# Designing a minibinder for the ATP synthase epsilon chain

The target is the ATP synthase epsilon chain from Eubacteriales.

Target sequence: MEDRIHLCVMTSAGVKYEKIVHYAGLPLEDGDAGILAGHAPLLAAVRDGPVKCEFGNMTEYVCVGNGVVDVLENSVTLLVRAAEAAQDIDLSRAEASERRARERIERKEATTDMLRAKASLQRALARKKTYRLSSEKTPG

Starting binder: MDEKTKKEQRKMFREVIEDLRELLKKIRSPKLKEILSEIFDEFIEAFAEGEDFPESFKKRLAELRSKL

Structure prediction before any mutation:
């Protein structure tokens, strides 16, 4: 129990992932962070990317959009714009989304569309990275 | 920003996080859920940009809770 963390990932649609884990790898805006039981309190910005969840002999990945994480007393709560389990990611759709976003950026539209296009690119890259990590073969 | 003010801001952010968690579990109405989604997104944006905590989040969530 004390060597465990309660991890909860939420979007505006509700709880998307909830698990007791030994380790949570988080994509913080200023760098990746690993959370173990006993970690100091932390309130930080989360960028688009994979959340790594280790429990027992299992590893699972959840792709999250940008948001916030609160780490307190062996509890890790993520409030994020999007959350998608790695097994639900369609690589072809993520690649198509990446391509569309890059084309919008290439056109250099003068409106605030550039911010949306860059945000869409980051979401697509995060989904591709999460898919790749989940698909990697690990010895044992 | 001094340490006392930073501690007060972190406390307020954590209180809103708990309110959001509770409401996400209770709200079933599509209309109320859309309002919650807007507050949720605005909260994330305010935190990510390092802006001062807008106390209006607590008021908006309390109003939303009153409609349950």
């Amino acid at each position: 129990m004390e060597d465990r963390i309660h991890l909860c990932v939420m979007t505006s649609a509700g709880v998307k992932y909830e698990k007791i884990v030994h380790y949570a790898g988080l994509p913080l805006e200023d760098g990746d962070a690993g959370i173990l039981a006993g970690h100091a309190p932390l309130l930080a910005a989360v960028r688009d990317g994979p959340v790594k969840c280790e429990f027992g002999n299992m590893t699972e990945y959840v792709c999250v959009g940008n948001g916030v994480v609160d780490v307190l007393e062996n509890s890790v709560t993520l409030l994020v714009r999007a959350a998608e389990a790695a097994q639900d990611i369609d690589l072809s759709r993520a690649e198509a989304s990446e391509r569309r976003a890059r084309e919008r950026i290439e056109r250099k539209e003068a409106t605030t569309d550039m911010l949306r296009a860059k945000a869409s690119l980051q979401r697509a890259l995060a989904r591709k990275k999460t898919y790749r990590l989940s698909s990697e073969k690990t010895p044992g | 920003m001094d340490e006392k003010t930073k501690k007060e801001q972190r406390k307020m952010f954590r209180e809103v996080i708990e309110d959001l968690r509770e409401l996400l579990k209770k709200i079933r109405s599509p209309k109320l859920k859309e309002i919650l989604s807007e507050i949720f997104d605005e909260f994330i944006e305010a935190f990510a940009e390092g802006e001062d905590f807008p106390e209006s989040f607590k008021k908006r969530l309390a109003e939303l809770r009153s409609k349950l």

All structures here are models, and every binding outcome is predicted from them rather than measured.

## Where helices 1 and 2 meet the target

Q: What do the binder replacements F13->Y in helix 1, and S37->G and F40->H in helix 2, do?

A: Predicted binding is stronger, so this variant becomes the template, the design that further edits build on until one surpasses it. Y13 still rests on target L43, and H40 keeps phenylalanine's contacts with target T11, S12, L79 and V80. G37 gives up a hydrogen bond to target S12. Histidine may suit this partly polar patch, but no single replacement can be credited.

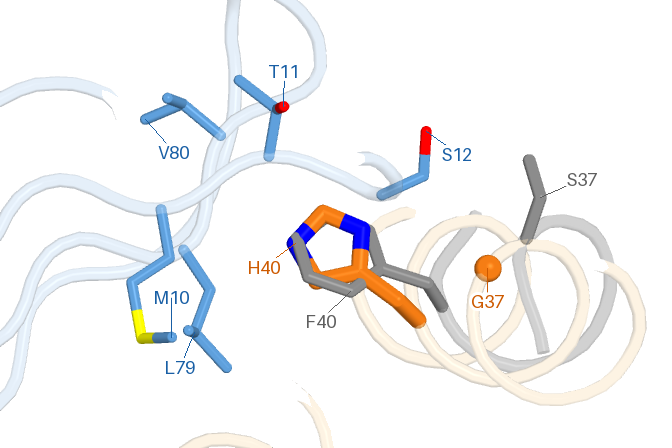
F40->H and S37->G near target T11, S12, L79 and V80, with old side chains gray, new ones orange and target residues blue. Each close-up shows one of several predicted models, with close polar atoms joined by dashes; some don't hold up in repeat predictions, and the text doesn't count them.

Q: How do L20->V and K25->H in helix 1 fare with I44->W in helix 2?

A: The variant is far inferior by the score. It cannot be placed reliably on the target, so its contacts are unknown. In the template, L20 touches target L79, K25 forms a salt bridge with target E18, and I44 sits against target G67, L79, V80 and R81. Tryptophan may be too bulky there.

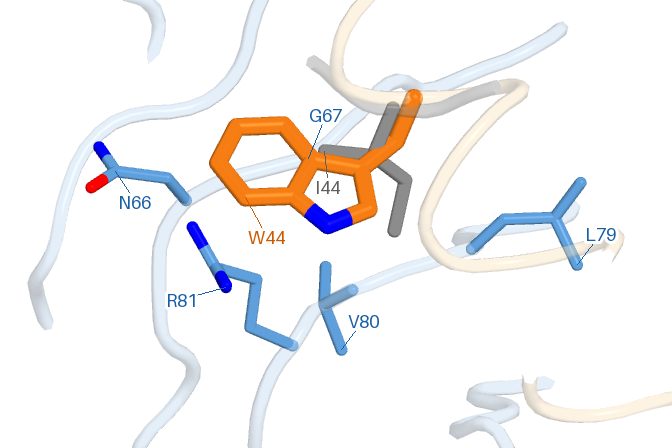
I44->W beside target G67, L79, V80 and R81.

Q: What about I17->M and K25->W in helix 1, with I44->L?

A: This is computed to be strongly unfavorable. M17 trades target T77 for V68, and L44 keeps isoleucine's partners while adding target V68. W25 still lies on target V15 but, being uncharged, loses the salt bridge to E18, a plausible part of the cost.

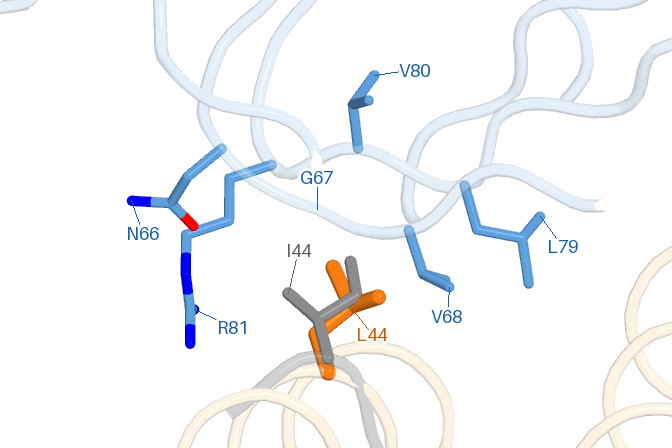
I44->L among target G67, V68, L79, V80 and R81.

Q: What follows from R14->K in helix 1, plus H40->E and D41->M in helix 2?

A: Predicted binding is much weaker. K14 preserves the salt bridge with target D70 but not arginine's packing on D70 and L72. E40 hydrogen-bonds to the backbone of target S12 yet leaves L79 and V80, while M41 settles against target R81. The polar links apparently cannot make up for the lost packing.

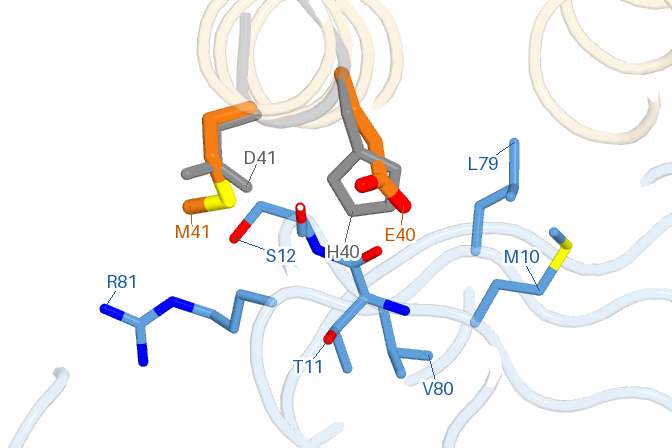
H40->E and D41->M near target T11, S12, L79, V80 and R81.

Q: Suppose helix 1 takes R14->S and L24->P, and helix 2 takes I44->L?

A: The result is inferior by the score. S14 makes only a hydrogen bond to target D70. P24 scarcely reaches target M10, whereas leucine covered M10, S12 and G14. Proline may also distort the helix, and neighboring K25 loses target V15 and E18. L44 again adds target V68, and H40 gains hydrogen bonds to the target backbone, without offsetting the losses.

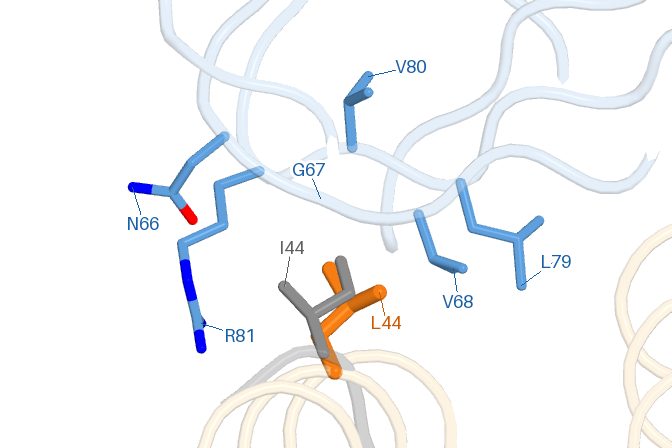
I44->L next to target G67, V68, L79, V80 and R81.

Q: How does the binder respond to L20->E and L24->M in helix 1, with F47->E in helix 2?

A: Predicted binding is far weaker, and modelling finds no dependable arrangement for the complex. The template's L20 lies on target L79, and F47 covers target L43, A44, A45 and V68. Burying charged glutamates against such nonpolar surfaces is probably costly. The effect of M24 cannot be separated out.

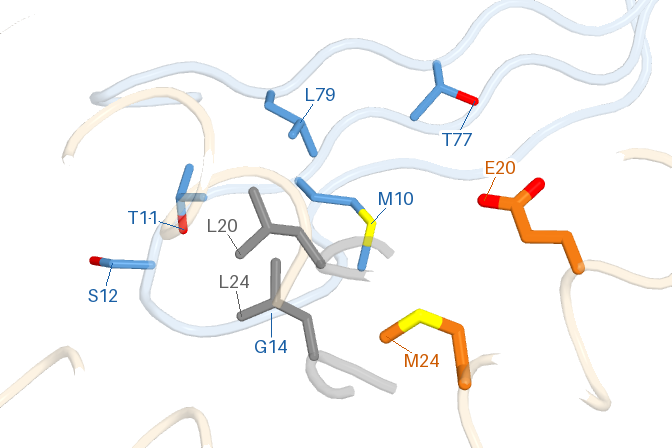
L24->M and L20->E, overlaid on the template's pose, near target M10, S12, G14 and L79.

## The surface from target L43 to R81

Q: What happens with Y13->L, I44->L and F47->W?

A: The combination is computed to be unfavorable. Each keeps its partners: L13 touches target L43, L44 the patch around target V80, and W47 the surface that phenylalanine covered. The contacts do not explain the drop, though side-chain shape may matter.

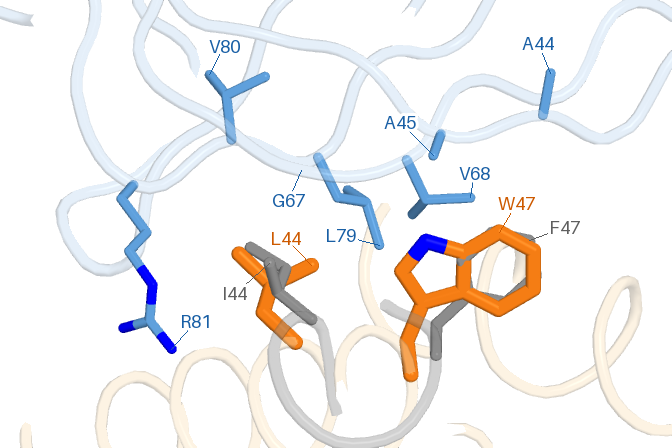
I44->L and F47->W against target A44, A45, G67, V68 and V80.

Q: And E18->K and L20->I in helix 1, together with E45->D in helix 2?

A: This variant is superior by the score and becomes the template. Binder K18 has no lasting target contact, and I20 stays on target L79. D45 forms a salt bridge with target R81 that the longer glutamate lacked, and binder D41 now leans on R81 too. The new charge pair is a likely contributor, though it is not tested alone.

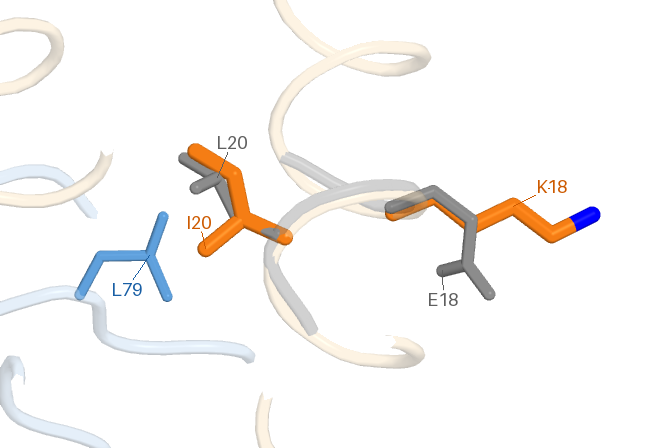
L20->I and E18->K, shown with target L79.

Q: What comes of Y13->A, I17->Y and K25->R, all in helix 1?

A: They are computed to be highly unfavorable. Little A13 hardly reaches target L43, and binder R10 loses that contact too. Y17 adds hydrogen bonds to the backbone of target D70 and T77, while R25 keeps the bridge to target E18 but leaves V15. Reduced packing may outweigh the added bonds.

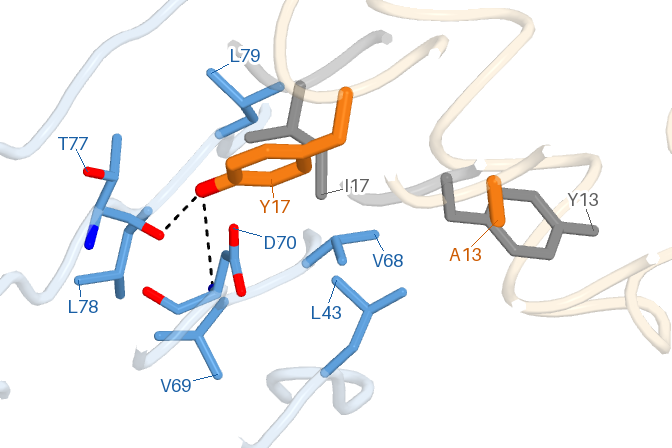
I17->Y and Y13->A near target L43, V68, D70, T77 and L79.

Q: Where do R10->K in helix 1, and D45->N and F47->L in helix 2, lead?

A: Predicted binding is much weaker. K10 still touches target L43. Neutral N45 reduces the salt bridge with target R81 to a hydrogen bond, and L47 keeps only target V68, leaving L43, A44 and A45. Leucine seems too small to span this hydrophobic patch.

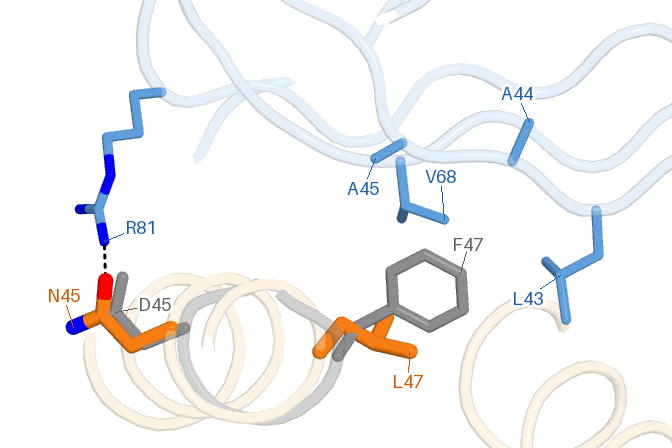
F47->L and D45->N with target L43, A44, A45, V68 and R81.

Q: How does a variant with Y13->I, K25->Q and F47->I compare?

A: It is inferior by the score. I13 remains on target L43, but I47, like leucine, reaches only target V68. Uncharged Q25 just grazes target V15 and E18. Both the ring and the charge look useful, though their shares are unknown.

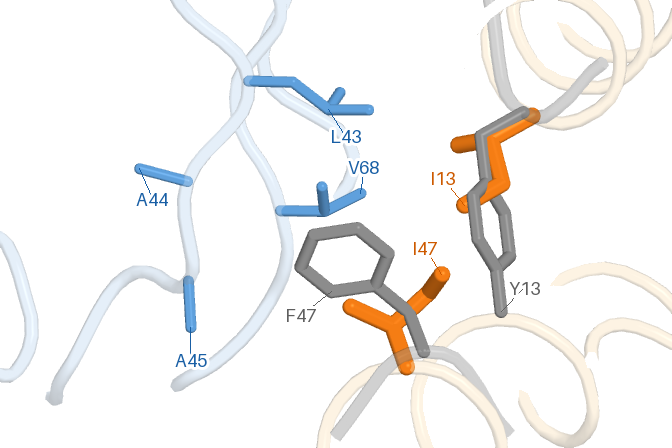
F47->I and Y13->I beside target L43, A44, A45 and V68.

## The strands facing helix 1

Q: What is the effect of I17->H, I20->T and K25->W?

A: Predicted binding is weaker. H17 adds target L43 and hydrogen bonds to the backbone of V68 and T77, while T20 stays on target L79. W25 spreads over target M10, V15 and E18 without a salt bridge. More contacts need not help, perhaps because polar groups now sit on a greasy surface and a charge pair is gone.

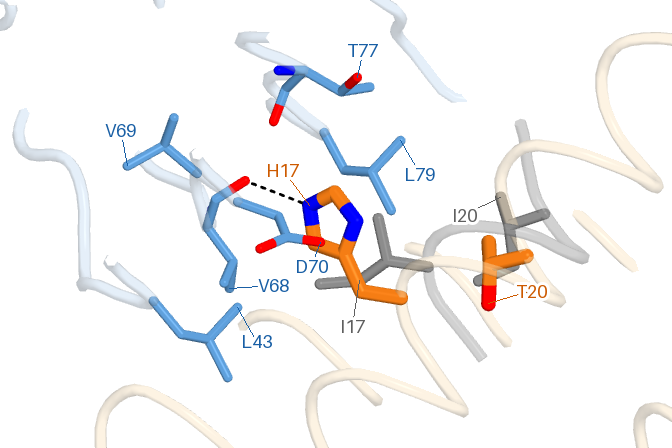
I17->H and I20->T near target L43, V68, D70, T77 and L79.

Q: What if R14->V and R21->K in helix 1 accompany G37->D in helix 2?

A: The set is computed to be very unfavorable. V14 touches target D70 but cannot pair with its charge. K21 keeps the hydrogen bond to target T77, shifting its packing from T77 to C8. D37 hydrogen-bonds to target S12, while binder H40 loses target V80. The missing D70 bridge is one reasonable suspect.

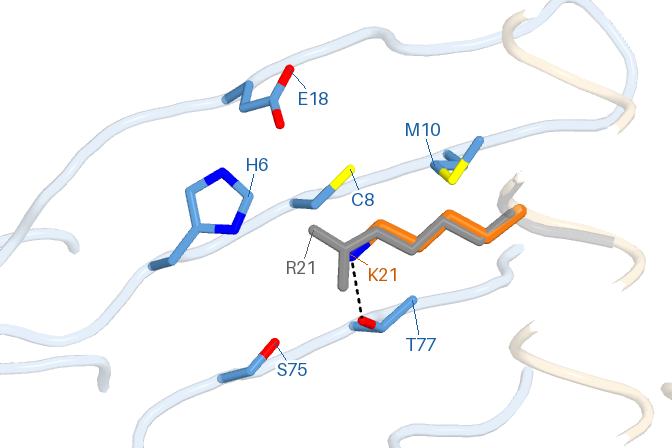
R21->K near target C8, M10 and T77.

Q: How do Y13->F, K25->L and D41->T turn out?

A: The variant is inferior by the score. F13 still meets target L43, and T41 only brushes target R81. L25 lies on target M10 and V15 but gives up the E18 salt bridge, again suggesting that hydrophobic contact is a poor substitute for it.

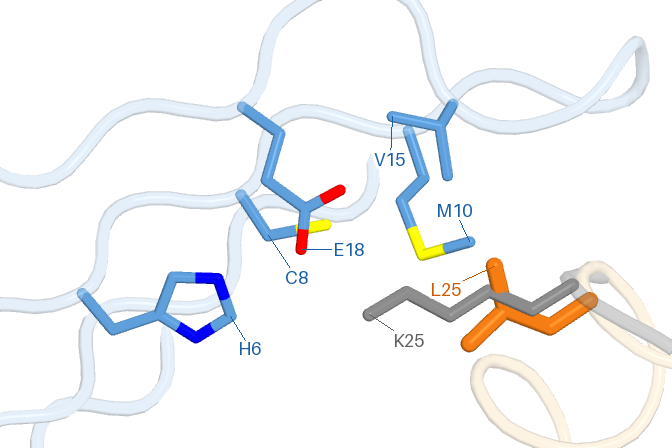
K25->L beside target M10, V15 and E18.

Q: What do K11->A and I17->V in helix 1 do alongside D52->P in a loop?

A: Predicted binding is about the same, and the template stays. Binder positions 11 and 52 have no regular target contact before or after. The shorter V17 lets go of target V68 and D70 but holds T77 and L79, which may be the contacts that matter most here.

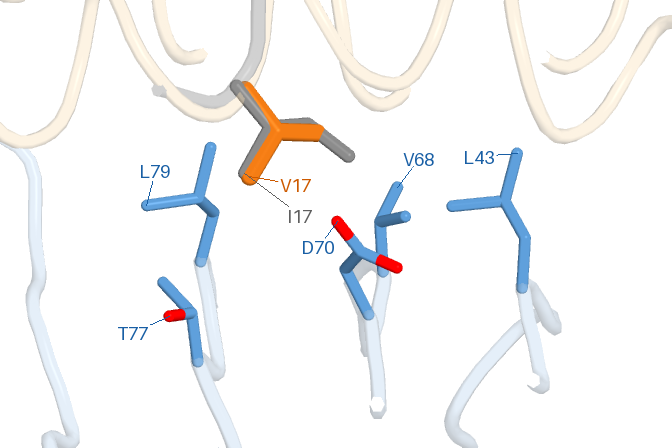
I17->V with target V68, D70, T77 and L79.

Q: What results from Q9->L and R10->K in helix 1, with R65->M in helix 3?

A: This is computed to be favorable, and the variant becomes the template. K10 rests on target L43 as arginine did, while binder positions 9 and 65 make no steady target contact. A few contacts elsewhere even disappear, so the interface offers no clear explanation. R10->K also appeared in a much poorer variant, suggesting its companions caused that drop.

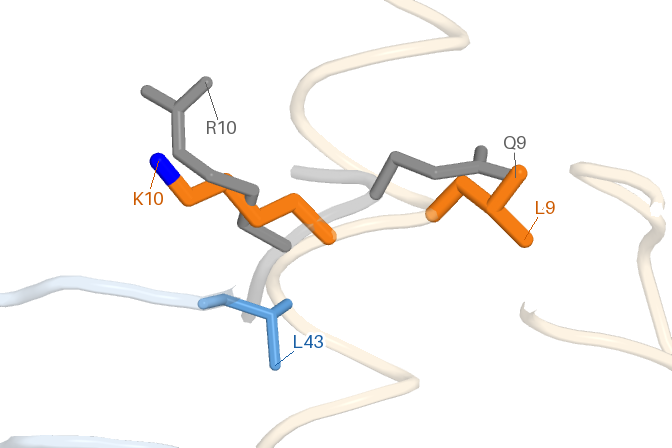
R10->K and Q9->L, shown with target L43.

Q: How do K11->A and R21->H in helix 1 fare with I27->V in a loop?

A: Predicted binding is weaker. The template's R21 hydrogen-bonds to target H6, S75 and T77. The shorter H21 loses those bonds and merely lies against target C8 and M10. Binder positions 11 and 27 make no lasting target contact, which points toward position 21.

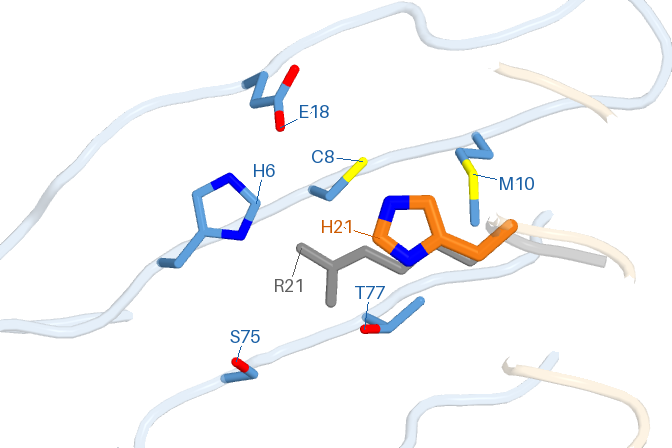
R21->H among target H6, C8, M10, S75 and T77.

Q: And R21->H combined with E38->R in helix 2 and K58->Q in helix 3?

A: This is inferior by the score as well. H21 loses the same hydrogen bonds, and neither companion has a steady target contact. Seeing the decline with different companions supports the inference that arginine's reach and hydrogen-bond donors matter.

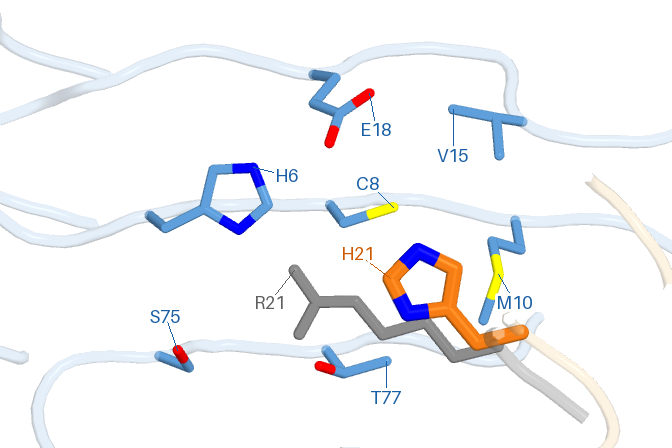
R21->H near target H6, C8, M10, S75 and T77.

## The whole interface

The best design carries Q9->L, R10->K, F13->Y, E18->K, L20->I, S37->G, F40->H, E45->D and R65->M. Its predicted binding is far stronger than the starting binder's, and its interface is modelled with confidence.

Best design: MDEKTKKELKKMYREVIKDIRELLKKIRSPKLKEILGEIHDEFIDAFAEGEDFPESFKKRLAELMSKL

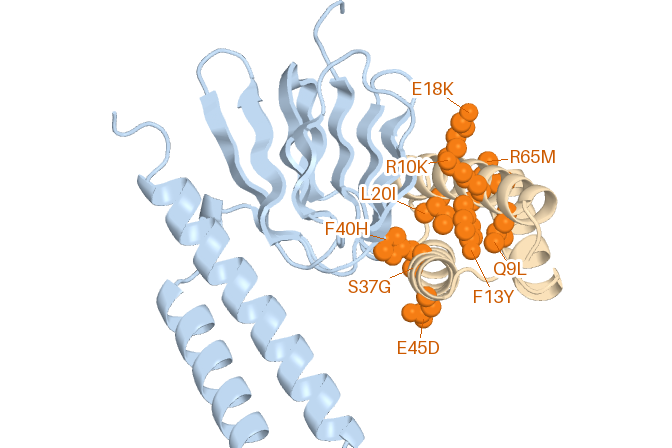
The whole final complex, with the target pale blue, the binder pale orange and side chains that differ from the start as orange spheres.

Because replacements came in groups, lessons about single positions are inferences. The predictions favor a hydrophobic center: binder I17 (valine appears tolerated) and I20 on target L79, L24 on target M10, F43 on target V68 and L79, and I44 on target G67 and V80. They favor rings at binder positions 13, 40 and 47: tyrosine on target L43, histidine between target S12 and V80, and phenylalanine across target L43, A44, A45 and V68.

Around that center, the predictions favor binder R14 paired with target D70, K25 with target E18 and D45 with target R81, plus R21 hydrogen-bonding to target H6, S75 and T77. They argue against neutralizing those residues, putting acids on the hydrophobic center, introducing proline at position 24, enlarging position 17, or replacing I44 or F47, even with other hydrophobic side chains.